# Mutational analysis of a minibinder against a HEPN domain-containing protein

The target is a HEPN domain-containing protein from Actinomycetes.

Target sequence: MVLHVGAHALRRRRMQLRDSAGRVAEGGDAVTSCLLLFYAAECALKERVLIRKGLRDTSLLEPTHDLWKLAKDLGLPRRLGAALRGMQNCRTAGQPAVNVAIADLHQAWRYGVKLHVEDEKRARDLLDELITWCEQD

Starting binder sequence: MNWAALLALFLESMSDFLIEYGKKMTPEEIKKLFELIKLLIKTKNLKKVQKKVKKLAKTGKSEKERKLWRKLARWLKEVEWEYEDQQKAAQ

Predicted complex (target, then binder):
Amino acid sequence: MVLHVGAHALRRRRMQLRDSAGRVAEGGDAVTSCLLLFYAAECALKERVLIRKGLRDTSLLEPTHDLWKLAKDLGLPRRLGAALRGMQNCRTAGQPAVNVAIADLHQAWRYGVKLHVEDEKRARDLLDELITWCEQD
Amino acid sequence: MNWAALLALFLESMSDFLIEYGKKMTPEEIKKLFELIKLLIKTKNLKKVQKKVKKLAKTGKSEKERKLWRKLARWLKEVEWEYEDQQKAAQ
Repeated sequence: MVLHVGAHALRRRRMQLRDSAGRVAEGGDAVTSCLLLFYAAECALKERVLIRKGLRDTSLLEPTHDLWKLAKDLGLPRRLGAALRGMQNCRTAGQPAVNVAIADLHQAWRYGVKLHVEDEKRARDLLDELITWCEQD
Repeated sequence: MNWAALLALFLESMSDFLIEYGKKMTPEEIKKLFELIKLLIKTKNLKKVQKKVKKLAKTGKSEKERKLWRKLARWLKEVEWEYEDQQKAAQ
């Protein structure tokens, strides 16, 4: 059974997850922080989709963790859309580096896989910017 | 009507609204928000609050202010929906 939630629940969860991501980062666990921030961004995008389409809950939404699929119909600013496309080239830390697409980042972080420091910063900045854009839109 | 449940959902939403937008609101907009809270408490009627917010969304002095009240109008609709869902689940 797929659980369906309204925009109020998504908004509250987004706030909780973003706050928790900040605390976890301060505690030094960057991978867990990124995972929480990813889920916060997912909630933010789903919240925005419900609002834009006038939907009461997620029952009509495709179940997906692909942030691009969630964002595609939201009219993202061109710069933010380009940043999402650039996330398709995130590299894991270590040798040899492996590319991880934005759709798969939550799986990598779920299993504790670290990104290259520069790509981790880009990913965090993008996720934070997506959340902020959803709040303001 | 379960007043305690409605008030809890409403106050949670207003608290979250202030967290998200409060730094961007003028003192006058913040005052209007508290007047809406007082109106709910006085009348115990979410529809009256929703009507007043819709009026603010049309008569606001700037597009930024009108957009703020449109956001609040949607948030109050969500409170109404959440309340309805809670009451249905309690049957």

All structures and mutational effects come from comparing computed predictions, and none is measured.

## 1. S13L+W81E

The starting design, which serves as the first parent sequence, has no reliable pose, so its Ser13 (helix 1) and Trp81 (helix 4) have no assignable contacts. S13L+W81E is expected to weaken binding. The mutant also lacks a reliable pose, leaving the loss unexplained.

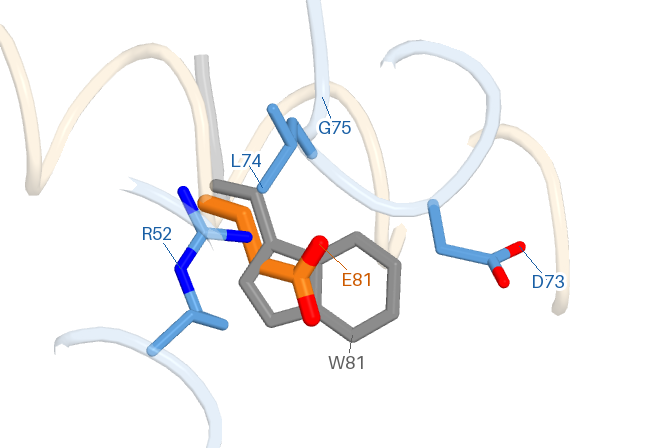
W81E near target Arg52, Asp73 and Leu74, with the old binder laid onto the new pose (old side chain gray, new orange, target blue). These views use one predicted model apiece and draw its polar contacts as dashes; only those that persist from model to model count as bonds in the text.

## 2. K71Y+R74W

Aromatic residues replace Lys71 and Arg74, two positive charges on binder helix 4 without defined partners. Predicted binding after K71Y+R74W is weaker. Placement remains uncertain, and the two effects cannot be separated.

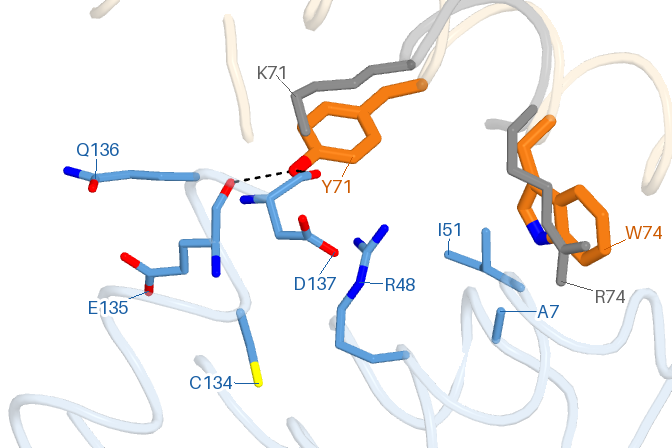
K71Y+R74W near target Arg48, Ile51 and Asp137.

## 3. R74K

R74K keeps the charge of binder Arg74, whose contacts are undefined, but exchanges guanidinium for an amine. This mutant should bind less avidly than the parent sequence. The guanidinium may matter beyond its charge, though no dependable pose shows how.

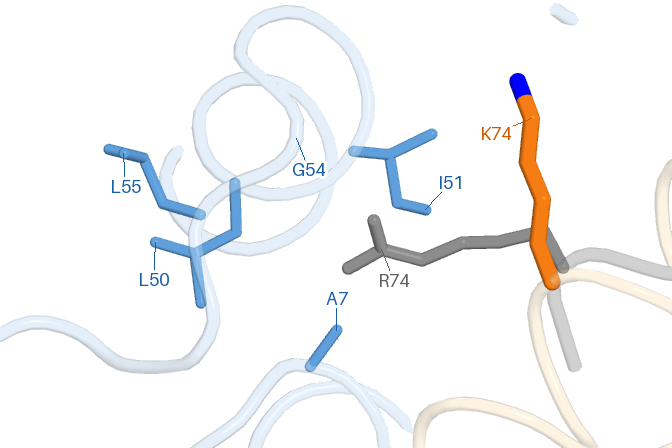
R74K near target Ile51, Gly54 and Leu55.

## 4. W81D

W81D puts a small acid in place of binder Trp81, which has no established partner. Computationally, the mutant compares unfavorably with the parent sequence. Both acids tried here accompany losses, hinting that the ring is useful, but structural support is lacking.

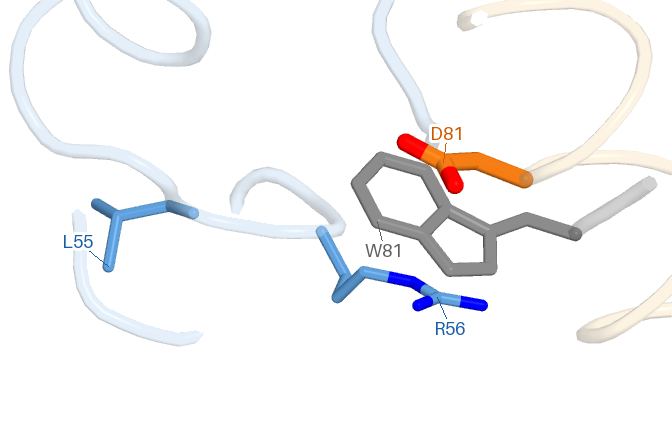
W81D beside target Leu55 and Arg56.

## 5. D16E+W81F

This pair lengthens the acid at binder Asp16 and shrinks the ring at Trp81, neither having defined contacts. D16E+W81F is expected to weaken binding. No trustworthy pose emerges to explain why, and the starting design remains the parent sequence.

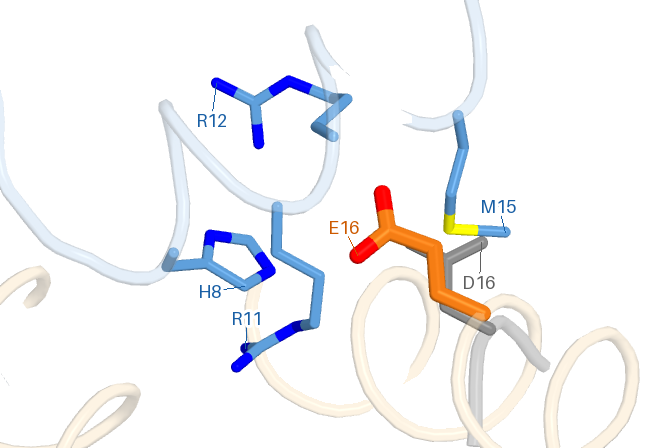
D16E near target Arg11, Arg12 and Met15.

## 6. D16V

D16V replaces binder Asp16, on helix 1 and without known partners, with a small hydrophobic residue. Predicted binding after D16V is much stronger. The binder now adopts a defined pose, with Val16 resting against target Arg11 and Met15. Methionine and the hydrocarbon stem of arginine probably form a patch better suited to a nonpolar group than to a carboxylate. This mutant becomes the parent sequence.

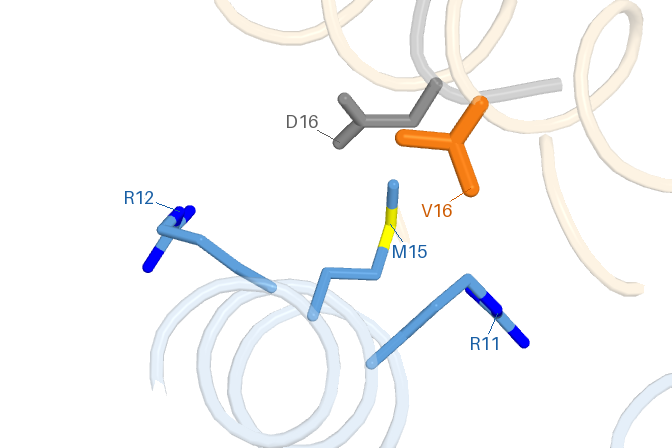
D16V beside target Arg11, Arg12 and Met15.

## 7. E12D+E82T

Binder Glu12 and Glu82 both form salt bridges with target Arg12, and Glu82 also hydrogen-bonds to target His8. The binder with E12D+E82T should bind less avidly than the parent sequence. Asp12 keeps its bridge and gains a hydrogen bond to His8, but Thr82 only grazes that histidine, and binder Glu20 stops packing against target Glu135. The lost Glu82 interactions may contribute, although either mutation could be responsible.

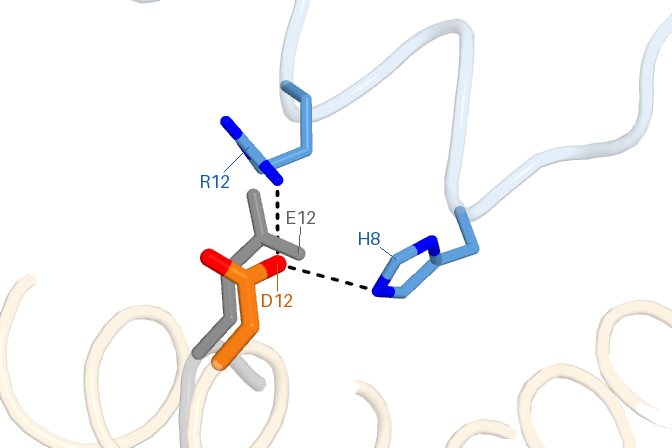
E12D beside target His8 and Arg12.

## 8. E12R+E20G

E12R+E20G replaces two helix 1 acids: Glu12, paired with target Arg12, and Glu20, paired with target Arg14 and lying against target Glu135. Computationally, the mutant compares very unfavorably with the parent sequence. Its placement becomes uncertain, plausibly because two salt bridges vanish and a new positive charge faces an arginine.

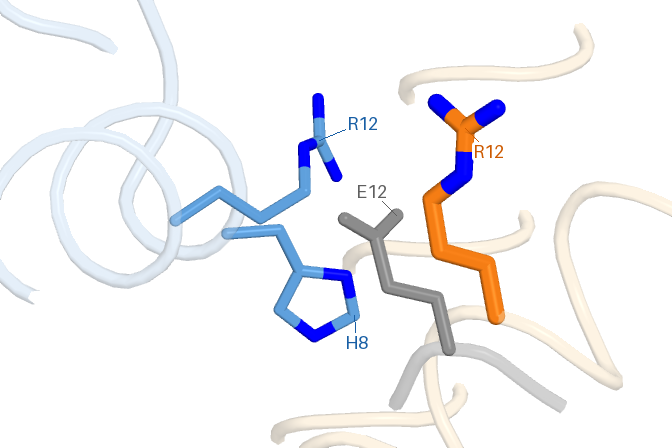
E12R near target His8 and Arg12.

## 9. L40F+D85S

Binder Leu40, on helix 2, makes no consistent target contact, while Asp85, on helix 4, forms a salt bridge with target Arg56. L40F+D85S is expected to improve binding. Phe40 likewise has no lasting partner, Ser85 merely brushes Arg56, and binder Glu12 loses its packing against target Arg12 but keeps the salt bridge. These contacts do not explain the gain, and neither mutation can be credited alone. Both enter the parent sequence.

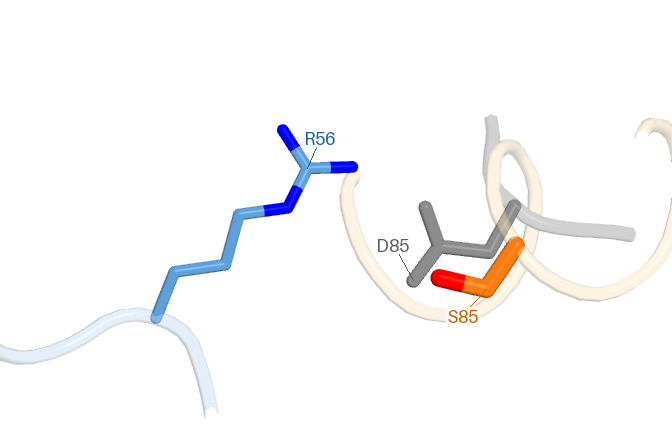
D85S beside target Arg56.

## 10. W75E

Binder Trp75, on helix 4, lies against target Arg11. Predicted binding after W75E is much weaker, and the pose is no longer defined. Although glutamate complements arginine in charge, this site seems to need the broad surface of a ring.

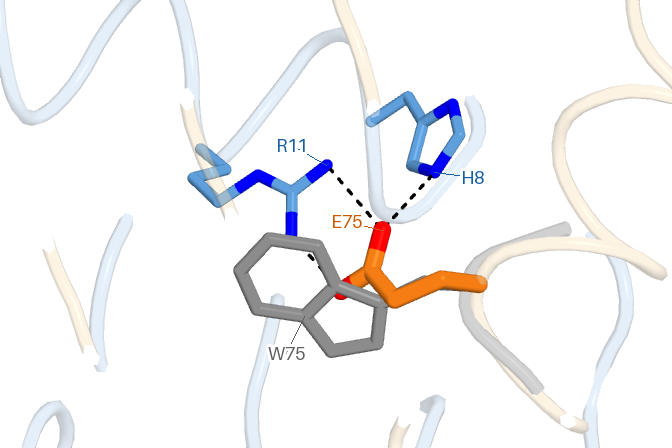
W75E near target His8 and Arg11.

## 11. E82T

In the current parent sequence, Glu82 sits against target His8. The binder with E82T alone should bind far less avidly. Thr82 hardly reaches the histidine, suggesting that a short, neutral side chain cannot replace the length and charge of glutamate.

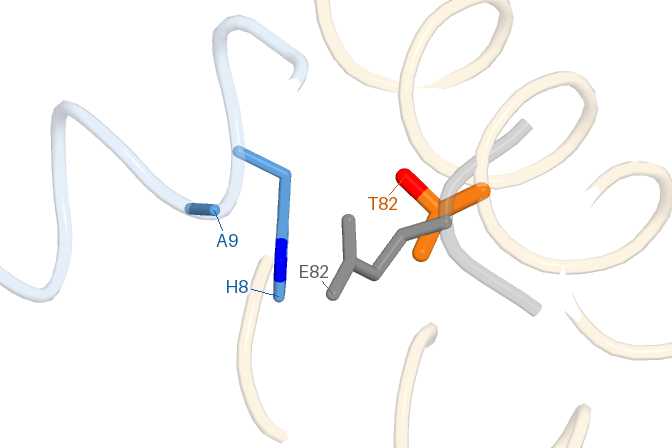
E82T beside target His8 and Ala9.

## 12. E78I

Binder Glu78, on helix 4, contacts target Ala7 and forms a salt bridge with target Arg11. Computationally, E78I compares very unfavorably with the parent sequence. The mutant has no settled pose, probably because isoleucine leaves Arg11 without its countercharge within the interface.

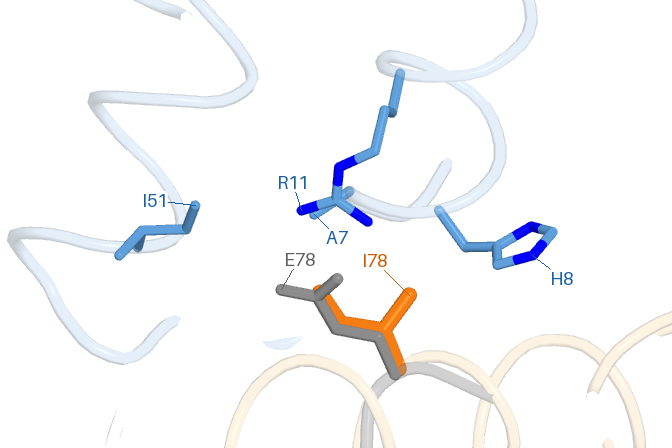
E78I laid onto the earlier design's pose, near target Ala7, His8 and Arg11.

## 13. W81R

Binder Trp81 now rests against target Arg56. W81R is expected to weaken binding sharply, and the binder can no longer be placed reliably. The mutation likely trades a favorable contact between ring and arginine for repulsion between two positive charges.

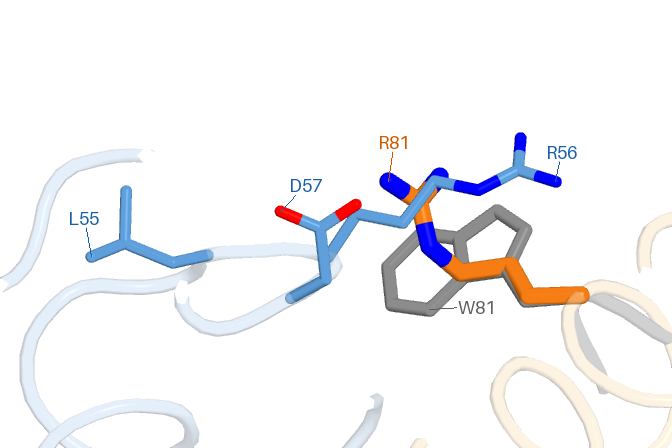
W81R laid onto the earlier design's pose, near target Leu55, Arg56 and Asp57.

## 14. E12D

E12D alone shortens binder Glu12, the salt-bridge partner of target Arg12, by one methylene. Predicted binding after E12D is weaker. Asp12 nevertheless retains the bridge, packs against the arginine and hydrogen-bonds to target His8. The contacts do not account for the loss, and additional contacts evidently need not make a better design.

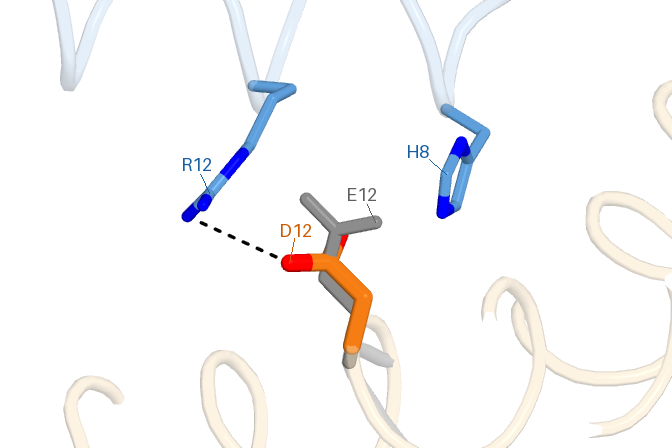
E12D with target His8 and Arg12.

## 15. Q86L

Binder Gln86, late in helix 4, has no persistent target partner. The binder with Q86L should bind less avidly than the parent sequence. Leu86 finds no partner either, while binder Glu12 gains packing against target His8 and Arg12. These changes offer no clear cause.

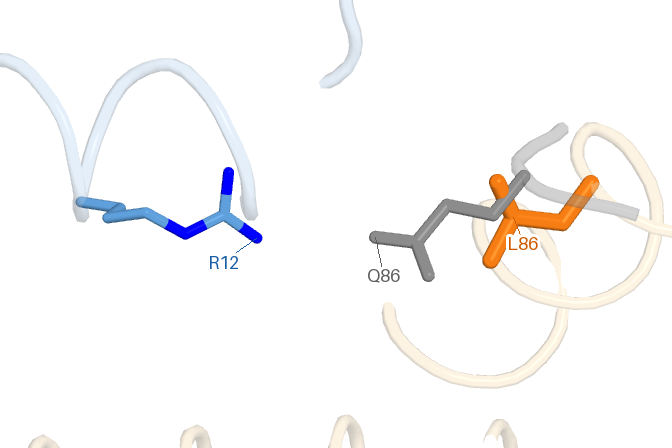
Q86L with target Arg12.

## 16. K71E

K71E reverses the charge of binder Lys71, which only lightly touches target Asp137. Computationally, the mutant compares very unfavorably with the parent sequence, and its pose is unresolved. Repulsion between Glu71 and Asp137 is a plausible cause, which would make charge important even at a marginal contact.

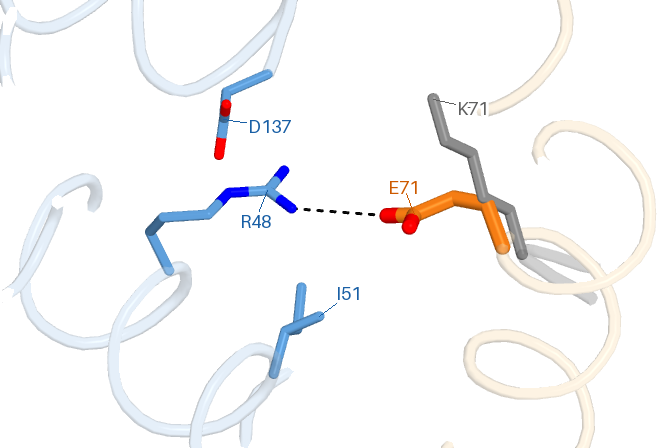
K71E near target Arg48, Ile51 and Asp137.

## 17. W81E

W81E, now on its own, places an acid where binder Trp81 meets target Arg56. It is expected to weaken binding greatly, and no reliable pose remains. Since both charges fare poorly here, loss of the indole surface is a likelier common cause than repulsion alone.

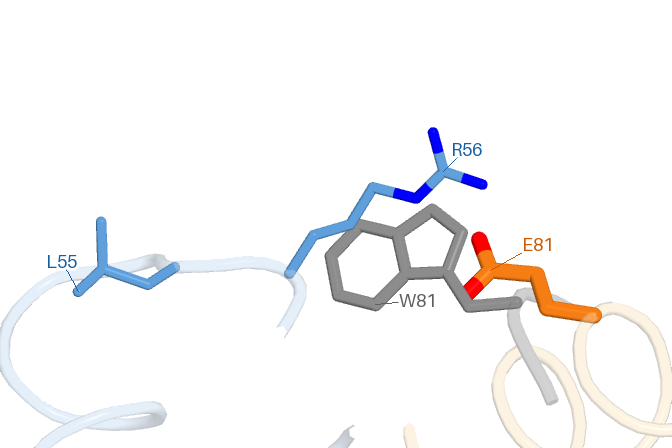
W81E near target Leu55 and Arg56.

## 18. Y21K

Binder Tyr21, on helix 1, makes glancing contact with target Glu135. Predicted binding after Y21K is much stronger. Lys21 hydrogen-bonds to the Glu135 backbone, and binder Glu12 gains packing against target His8. A flexible, positive side chain probably suits the acidic end of the target chain well enough to offset the nearby like charge of target Arg48. Y21K joins the parent sequence.

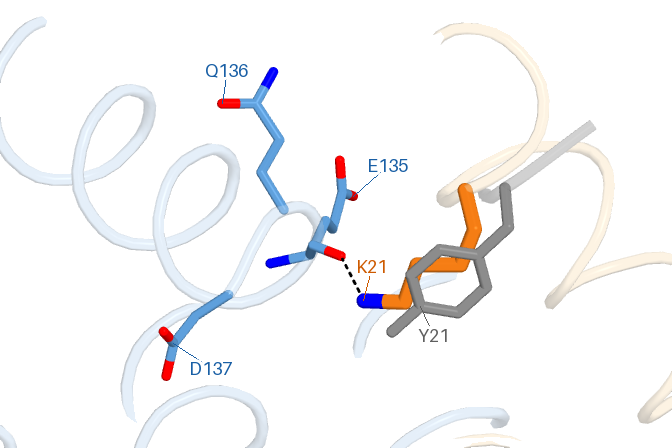
Y21K beside target Glu135, Gln136 and Asp137.

## 19. W75Y

W75Y substitutes a smaller aromatic residue for binder Trp75, which leans on target Arg11. This mutant should bind less avidly than the parent sequence. Tyr75 preserves the packing and adds a hydrogen bond to Arg11. Together with W75E, this suggests that the larger ring matters more than a polar interaction.

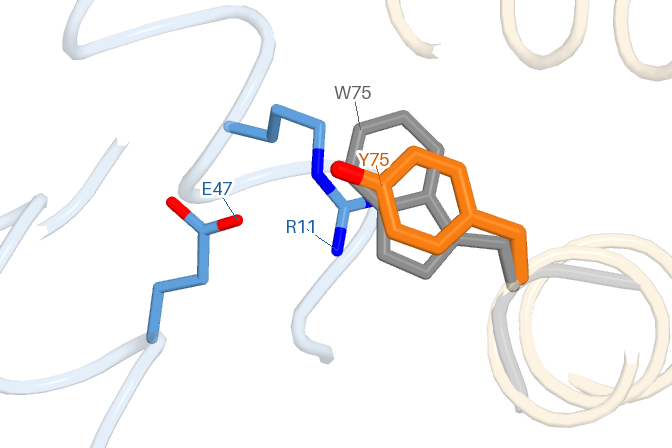
W75Y beside target Arg11 and Glu47.

## Final design and target preferences

The best design carries D16V+Y21K+L40F+D85S. It has a confidently modelled interface and is predicted to bind far better than the starting design.

Final binder sequence: MNWAALLALFLESMSVFLIEKGKKMTPEEIKKLFELIKLFIKTKNLKKVQKKVKKLAKTGKSEKERKLWRKLARWLKEVEWEYESQQKAAQ

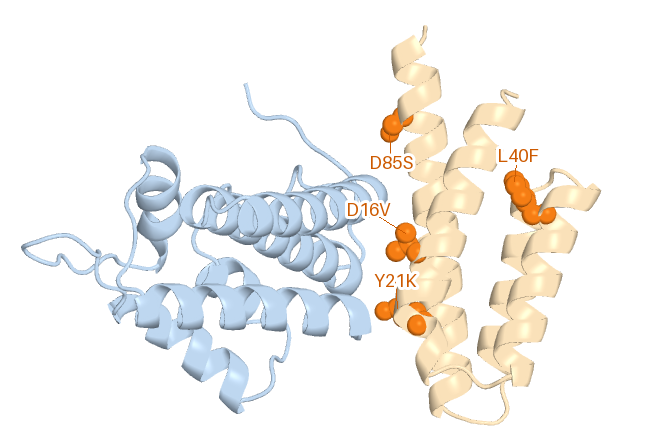
The final complex, with the target pale blue, the binder pale orange and the side chains that differ from the start as orange spheres.

The predictions favor a binder that meets this arginine-rich surface with acids and nonpolar side chains, each in its own place. On helix 1, they favor a small hydrophobic Val16 against target Arg11 and Met15, and Lys21 at the backbone of target Glu135. Glutamate is preferred over aspartate at position 12, opposite target Arg12, while Glu20 pairs with target Arg14.

On helix 4, they favor large aromatic rings at Trp75 and Trp81, against target Arg11 and Arg56 respectively, and long acids at Glu78 and Glu82, against target Arg11 and His8. Binder Arg74 contacts target Ile51 and the Leu55 backbone, and binder Glu84, which is untested, forms a salt bridge with target Arg56.

The predictions disfavor replacing either tryptophan, even with an acid that faces arginine. They also argue against shortening or neutralizing the glutamates at binder positions 12, 78 and 82, introducing leucine at 86, or placing a negative charge at 71, near target Asp137.